Side-chain variants of a nanobody designed against dihydroneopterin aldolase

The target is a bacterial 7,8-dihydroneopterin aldolase, an enzyme of folate biosynthesis. The site combines a short helix and its flanking residues with a largely nonpolar, proline-rich loop.

Target sequence: MSRVVLEGLEFHARHGVFESEAALGARFVVDAELHWAFAGIADDLAAAVNYAAVYASIREEVTGERHLLIEVLADRIARRLLREHGRLEAVTVRVHKPFAPLPGVFRDVYAELTLRAGE

Starting nanobody (VHH): EVQLVESGGGLVQPGGSLTLSCAASGFTDSIYIDAWYRQAPGKKRELVAGITGGSGGSYDDSVKGRFTISRDNAKNSVYLQMNSLRAEDTAVYYCAREYLDPRLRVRKVWGQGTLVTVSS

Structure prediction before any mutation:
Amino acid sequence: MSRVVLEGLEFHARHGVFESEAALGARFVVDAELHWAFAGIADDLAAAVNYAAVYASIREEVTGERHLLIEVLADRIARRLLREHGRLEAVTVRVHKPFAPLPGVFRDVYAELTLRAGE
Amino acid sequence: EVQLVESGGGLVQPGGSLTLSCAASGFTDSIYIDAWYRQAPGKKRELVAGITGGSGGSYDDSVKGRFTISRDNAKNSVYLQMNSLRAEDTAVYYCAREYLDPRLRVRKVWGQGTLVTVSS
């Protein structure tokens, strides 16, 4: 299955359970894998999934309503992309919270969700 | 229960520097965020800076570029480096920790506060 991937989309947002997260915010990162069949398509913008529109929808979801859980944000993004882009067969969304309030040293924390069209 | 003790407050001239310390005693076995707040005479307590385990700190606009929050996990301590101090930075500074209790409720504990006076 072929895919287009938007990787490492960075946003400032206020997701989390704590007042100080809501007040100060932190960096969040989103990856989106857009699964659709494009082998043999015409060399025409109208023949492809518009990944600029995908980026705009992701930005809107991440920087809009605050959520307590990154799992909820990932679910909302995945469902929105499938709804808005009928050509997609599936989407994988990762929402990263590298500054999660764990009391240790770590590289990353993220939630990953894969949804197929019609599920 | 965690207890927080601030130190390092005092009198300093405008343009000067001061380092505040917050020692945490006790154990927090859940997620948590440490922060500094301040309360000037006649004003409400306001958030100044916050820090998580993976961040270099987040700041209110009024202190960006002048204040730096840091944490030493081995000493269970949080610091606020304050540079280029101004008269309007005069306040009682409080250390706070937000955490989840065993019932997953957000709780906050406060230190006693340390007075910073910026005056010639």

All structures and binding changes described here are computed by a model, not measured. Residues are numbered sequentially along each chain, without an antibody numbering scheme.

On the helix side, target Phe18 is surrounded by binder Ile31 and Ile33 of CDR1 and Glu98, Leu100 and Val106 of CDR3, while target Glu19 forms a salt bridge with binder Lys108. The target loop, running from Pro98 to Asp108, meets CDR1 and CDR2. Each step mutates the binder, starting from the best design so far, and is judged against that design.

Step 1 makes Gly53Phe in CDR2, where the glycine only grazes target Ala100, Leu102 and Gly104. Predicted affinity increases, and the mutation is kept. The new ring rests against target Pro103 and Gly104, probably burying loop surface that glycine leaves exposed. Elsewhere, binder framework residue Tyr37 gains a hydrogen bond to target Glu19.

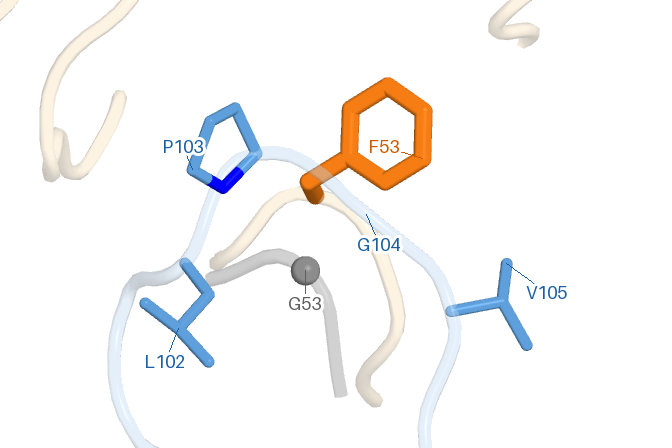
Gly53Phe is shown with the old residue in gray, the new side chain in orange and target Leu102 to Val105 in blue. Throughout, dashed lines are the polar contacts of just the one model drawn; the description keeps to bonds found in a majority of the models.

Step 2 combines Ile31Met in CDR1 with Phe53Pro, Gly54Leu and Ser58Glu in CDR2. Beforehand, Ile31 touches target Phe18, Pro101 and Leu102, Phe53 covers Pro103 and Gly104, Gly54 brushes Gly104, and Ser58 meets Leu24 and the Gly25 backbone. Predicted binding is stronger, and all four are carried forward. Met31 keeps the same partners, Pro53 lies along target Pro101 to Pro103, and Leu54 reaches Val105 and Phe106. Glu58 hydrogen-bonds to target His12 and lies against Leu24 to Ala26. Wider coverage may explain the gain, though no single mutation can be credited.

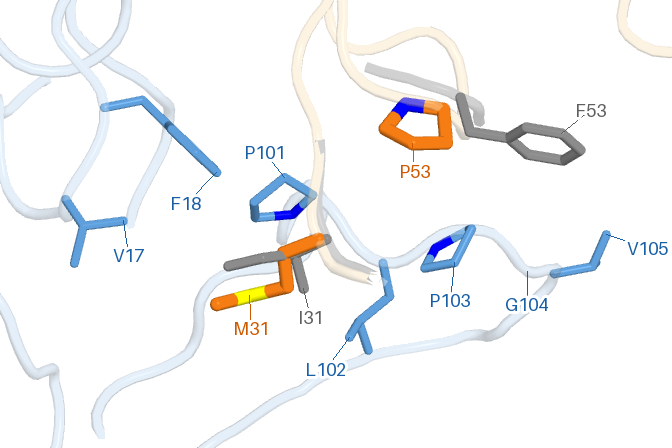
Ile31Met and Phe53Pro are shown with target Val17, Phe18 and Pro101 to Val105.

Step 3 introduces Asp29Trp and Ser30Ala in CDR1 and Tyr99Trp and Leu100Phe in CDR3. Asp29 and Ser30 skim the target loop near Pro103, while target Phe18 is touched lightly by Tyr99 and firmly by Leu100. Predicted affinity falls sharply, and the variant is set aside. The model cannot place it reliably, so its contacts are unknown. Larger rings crowding target Phe18 are one possible cause.

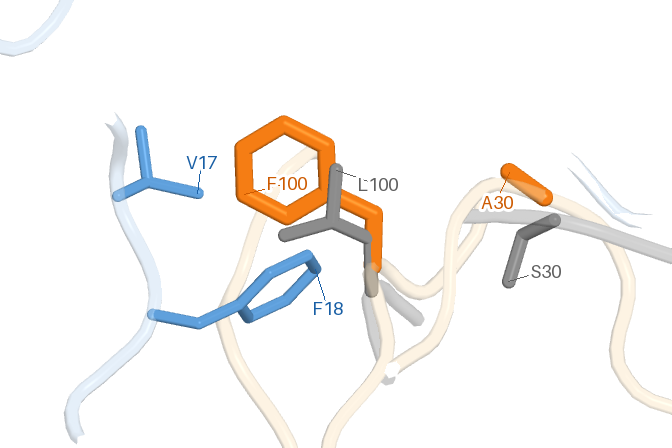
Leu100Phe and Ser30Ala are shown with target Val17 and Phe18.

Step 4 tests Ser30Asn, Met31Tyr, Glu98Ile and Leu100Lys. Ser30 is peripheral, but the other three all contact target Phe18, and Glu98 also hydrogen-bonds to target Ser20 and the backbone of Glu19 and Ser20. Predicted binding is far weaker, with no dependable bound structure. Isoleucine cannot make the glutamate's side-chain hydrogen bonds, and lysine brings charge to a nonpolar contact, so either could contribute.

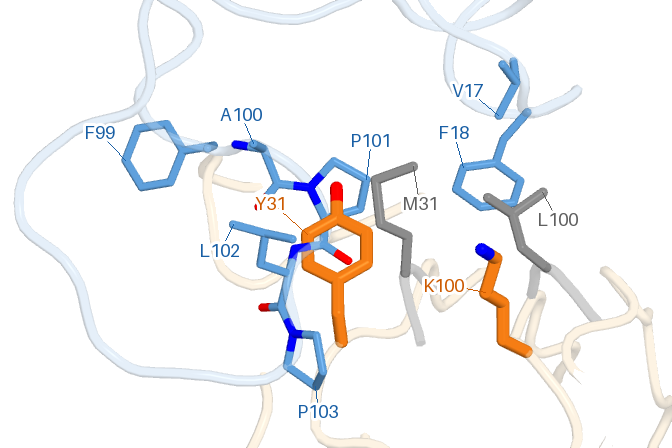
Met31Tyr and Leu100Lys are overlaid on the earlier design's pose, beside target Phe18 and Phe99 to Pro103.

Step 5 makes Met31Pro, Tyr32Gln, Pro53Tyr and Glu58Ala. The original residues at 31, 32 and 53 together cover target Pro101 to Pro103, and Glu58 bonds to target His12. Predicted affinity decreases. Pro31 retains only target Phe18, Gln32 keeps a backbone hydrogen bond to Pro101 but leaves Pro103, and Ala58 touches only Leu24. Tyr53 meets target Pro103 and Gly104 much as phenylalanine did, so the thinner contacts at the other positions seem the likelier cause.

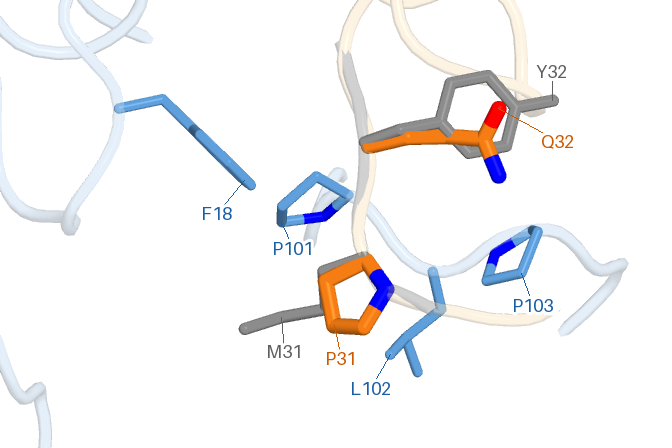
Met31Pro and Tyr32Gln are shown with target Phe18 and Pro101 to Pro103.

Step 6 brings Tyr32Ile, Pro53Ser, Glu58Arg and Tyr99Trp. Tyr32 and Pro53 both lean on target Pro103, Glu58 reaches His12, and Tyr99 grazes Phe18. The result is a large fall in predicted affinity. Ile32 and Ser53 give up close packing against the loop. Arg58 contacts target Leu24 to Ala26 and Phe99 but lacks the His12 bond, and binder Tyr37 loses its bond to Glu19. These losses plausibly add up.

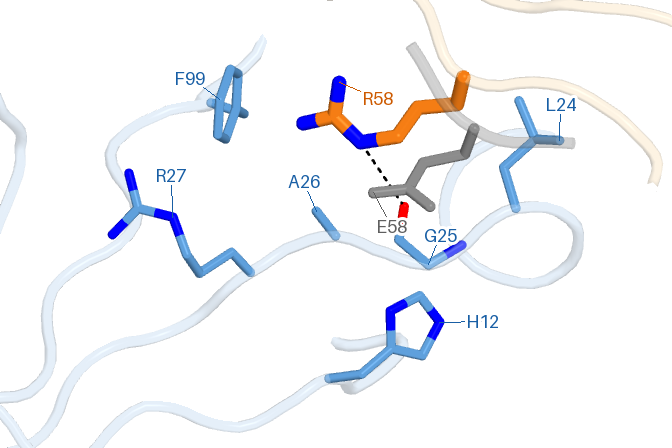
Glu58Arg is shown with target His12, Leu24 to Arg27 and Phe99.

Step 7 combines Ser30Gly, Thr52Tyr, Pro53Gly and Leu54Gly. Ser30 sits at the rim, whereas Thr52 touches target Phe99, Pro53 covers Pro101 to Pro103, and Leu54 meets Val105 and Phe106. Predicted binding is weaker. Tyr52 stretches across to hydrogen-bond with the backbone of target Ser20 and Gly25, and Gly53 bonds to the Ala100 backbone, but the packing at 53 and 54 disappears, as does the bond from binder Tyr37. The added glycines may also make CDR2 too flexible.

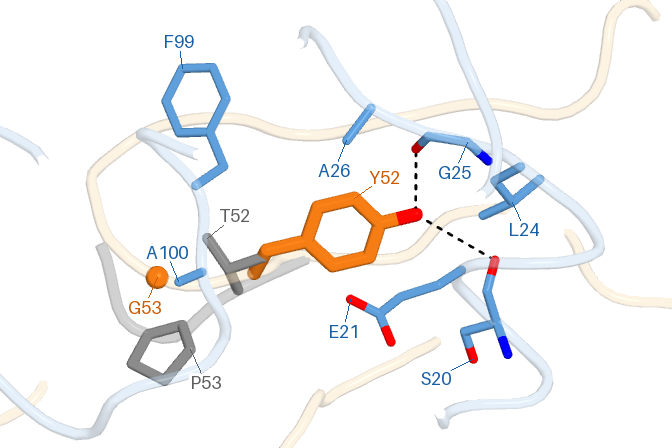
Thr52Tyr and Pro53Gly are shown with target Ser20, Glu21, Gly25, Phe99 and Ala100.

Step 8 pairs Thr52Tyr with Pro53Asn, again replacing residues that touch target Phe99 and Pro101 to Pro103. Predicted affinity is essentially unchanged, so neither is adopted. Tyr52 makes the same backbone bonds as in step 7, and Asn53 bonds to the backbone of target Pro98 and Ala100 while touching Phe99 and Phe106. Binder Leu54, however, loses target Val105 and Phe106, suggesting that new contacts merely replace old ones.

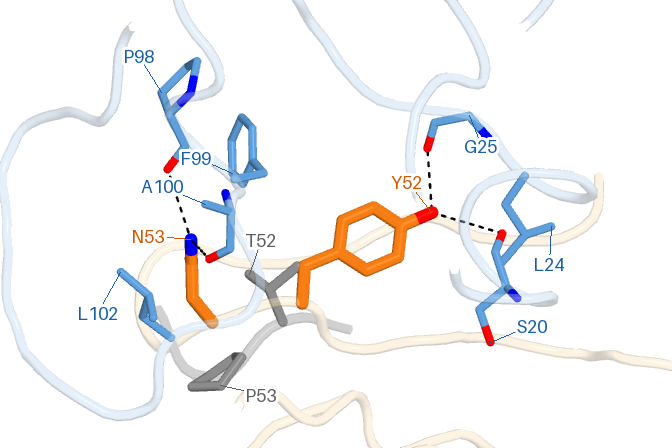
Thr52Tyr and Pro53Asn are shown with target Ser20, Gly25 and Pro98 to Ala100.

Step 9 is Tyr99Leu alone, at a CDR3 position in marginal contact with target Phe18. Predicted binding stays about the same, and tyrosine is retained. Leucine touches that ring just as lightly, which suggests that this side chain contributes little directly.

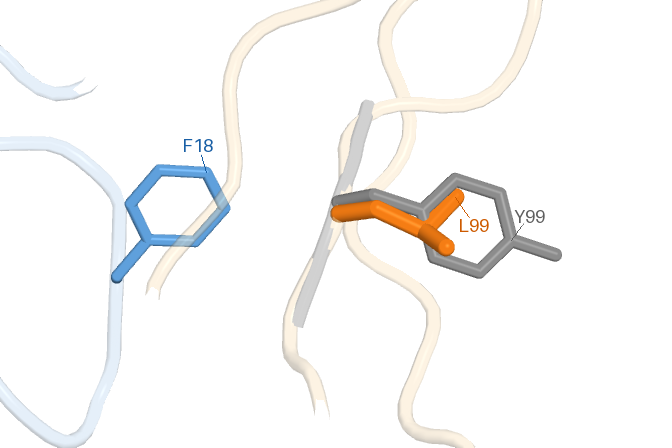
Tyr99Leu is shown with target Phe18.

Step 10 makes Ser30Gly, Leu54Glu, Gly56Asn and Arg107Lys. Of these binder residues, only Leu54 is closely engaged, with target Val105 and Phe106. Predicted affinity holds roughly level, and the best design so far stands. Glu54 shifts to target Gly104 and Asn56 settles against Phe99, while Gly30 and Lys107 contribute little or no contact. The gain at 56 may offset the lost leucine packing.

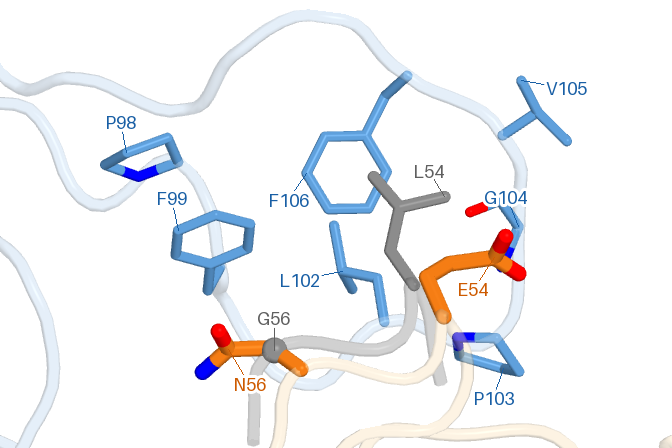
Leu54Glu and Gly56Asn are shown with target Phe99 and Gly104 to Phe106.

Step 11 joins Tyr59Trp in CDR2 to Glu98Ala. Tyr59 scarcely reaches target Leu24, whereas Glu98 lies against Phe18 and hydrogen-bonds to Glu19 and Ser20. Predicted affinity decreases greatly, and the model finds no trustworthy placement. Carboxylates are well suited to the free backbone NH groups at the start of a helix, and losing that interaction would fit both this result and step 4. An effect of the tryptophan cannot be excluded.

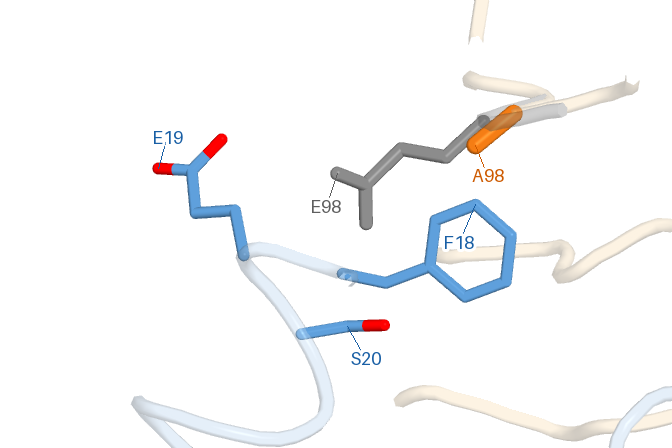
Glu98Ala is overlaid on the earlier design's pose, beside target Phe18, Glu19 and Ser20.

Step 12 tests Met31Glu, Tyr32Leu, Ile33Tyr and Glu58Ser. Met31 and Ile33 each bridge target Phe18 and Pro101, Tyr32 rests on Pro103, and Glu58 bonds to His12. Predicted binding is much weaker. Glu31 keeps methionine's nonpolar neighbors, probably at a cost for burying its charge. Tyr33 leaves target Pro101 for Ser20 and Leu24, Leu32 loses Pro103, and Ser58 retains only Leu24. Binder Tyr37 and Leu47 also lose helix contacts, perhaps displaced by the larger residue at 33.

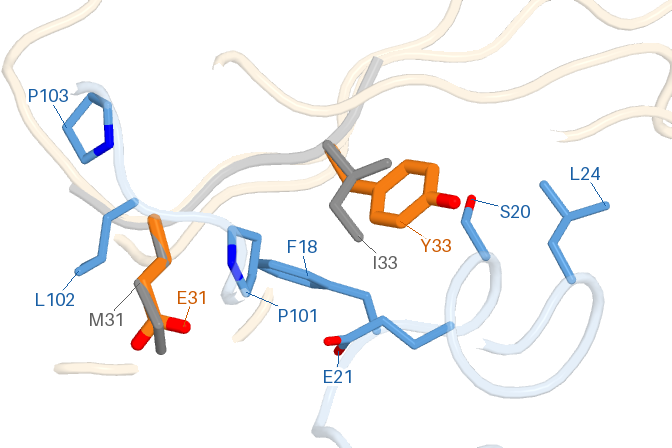
Ile33Tyr and Met31Glu are shown with target Phe18, Ser20, Glu21, Leu24 and Pro101 to Pro103.

Step 13 makes Pro53Phe and Leu54Lys, where proline covers target Pro101 to Pro103 and leucine touches Val105 and Phe106. Predicted affinity rises, and both are kept. Phe53 spans target Pro103 to Val105, while Lys54 lies against target Phe99 and Phe106 and hydrogen-bonds to the backbone of Pro98, Phe106 and Arg107. Lysine plausibly fits because its hydrocarbon stem can rest on rings while its amino group reaches carbonyl oxygens, although the gain belongs to the pair.

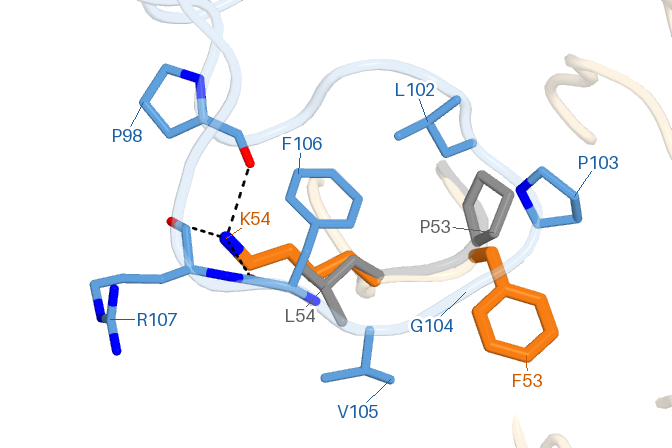
Leu54Lys and Pro53Phe are shown with target Pro98 and Leu102 to Arg107.

Step 14 is Glu98Asp, which shortens the side chain that contacts target Phe18, Glu19 and Ser20. Predicted affinity falls. Asp98 still touches target Phe18 and bonds to the Glu19 backbone, but the bonds to Ser20 are gone. Since both acids sit near the like charge of Glu19, reach is the more likely difference.

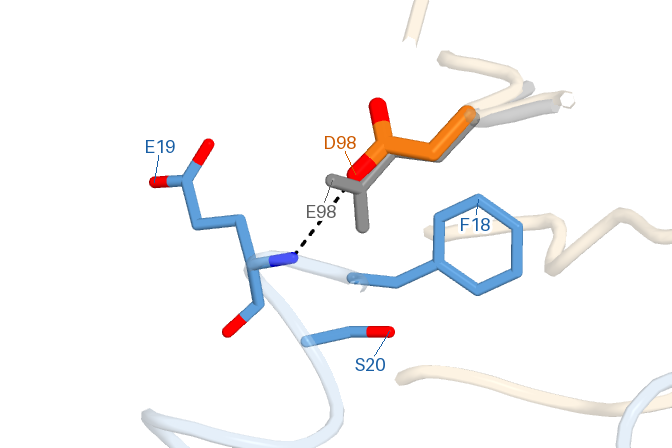
Glu98Asp is shown with target Phe18, Glu19 and Ser20.

Step 15 makes Val106Leu in CDR3, where valine sits against target Val17 and Phe18. Predicted binding is little changed, and valine stays. Leucine keeps both partners, so there seems to be room for it. Binder Glu98 loses its bonds to target Ser20 here without an evident penalty, so those bonds alone may not explain step 14.

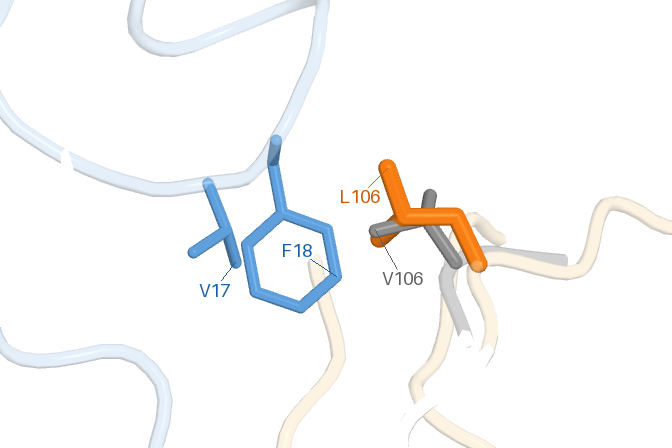
Val106Leu is shown with target Val17 and Phe18.

Step 16 combines Tyr32Asn and Tyr59Arg. Tyr32 bonds through its backbone to target Pro101 and rests on Pro103, while Tyr59 brushes Leu24. Predicted affinity decreases. Asn32 preserves the backbone bond but not the packing, and Arg59 remains marginal, pointing to the lost contact between ring and proline as the probable cause.

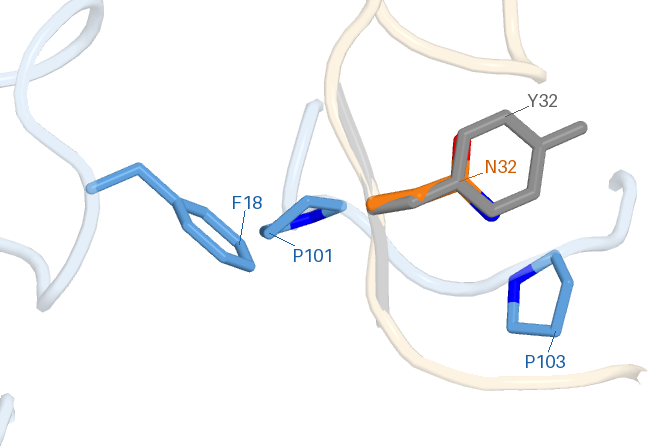
Tyr32Asn is shown with target Phe18, Pro101 and Pro103.

The best design overall comes from step 13 and carries Ile31Met, Gly53Phe, Gly54Lys and Ser58Glu relative to the start. Its predicted binding is far stronger than that of the starting nanobody, and its interface is modelled with confidence.

Final sequence: EVQLVESGGGLVQPGGSLTLSCAASGFTDSMYIDAWYRQAPGKKRELVAGITFKSGGEYDDSVKGRFTISRDNAKNSVYLQMNSLRAEDTAVYYCAREYLDPRLRVRKVWGQGTLVTVSS

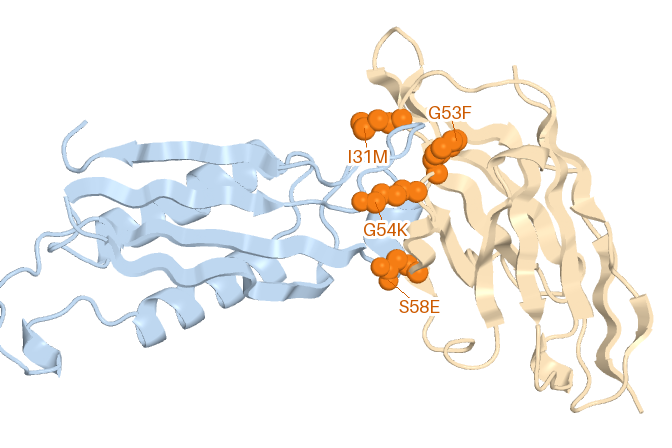
The whole final complex is shown with the target in pale blue, the binder in pale orange and the side chains that differ from the start as orange spheres.

The predictions favor a binder that holds both halves of the site. At the target helix, they favor a full-length glutamate at binder position 98, Tyr37 and Lys108 as partners for target Glu19, and nonpolar side chains at 31, 33, 100 and 106 around target Phe18. Binder Leu47 and Glu58 cover the region of target Leu24. Along the target loop, they favor aromatic rings at binder 32 and 53 against Pro103, together with a lysine at 54 that reaches the backbone. Binder positions 99 and 106 accept leucine without benefit. The clearest change to avoid is shortening Glu98. Variants with several mutations also argue against removing its carboxylate, losing the ring at 32, putting charge or extra bulk beside target Phe18, and reducing both 53 and 54 to glycine.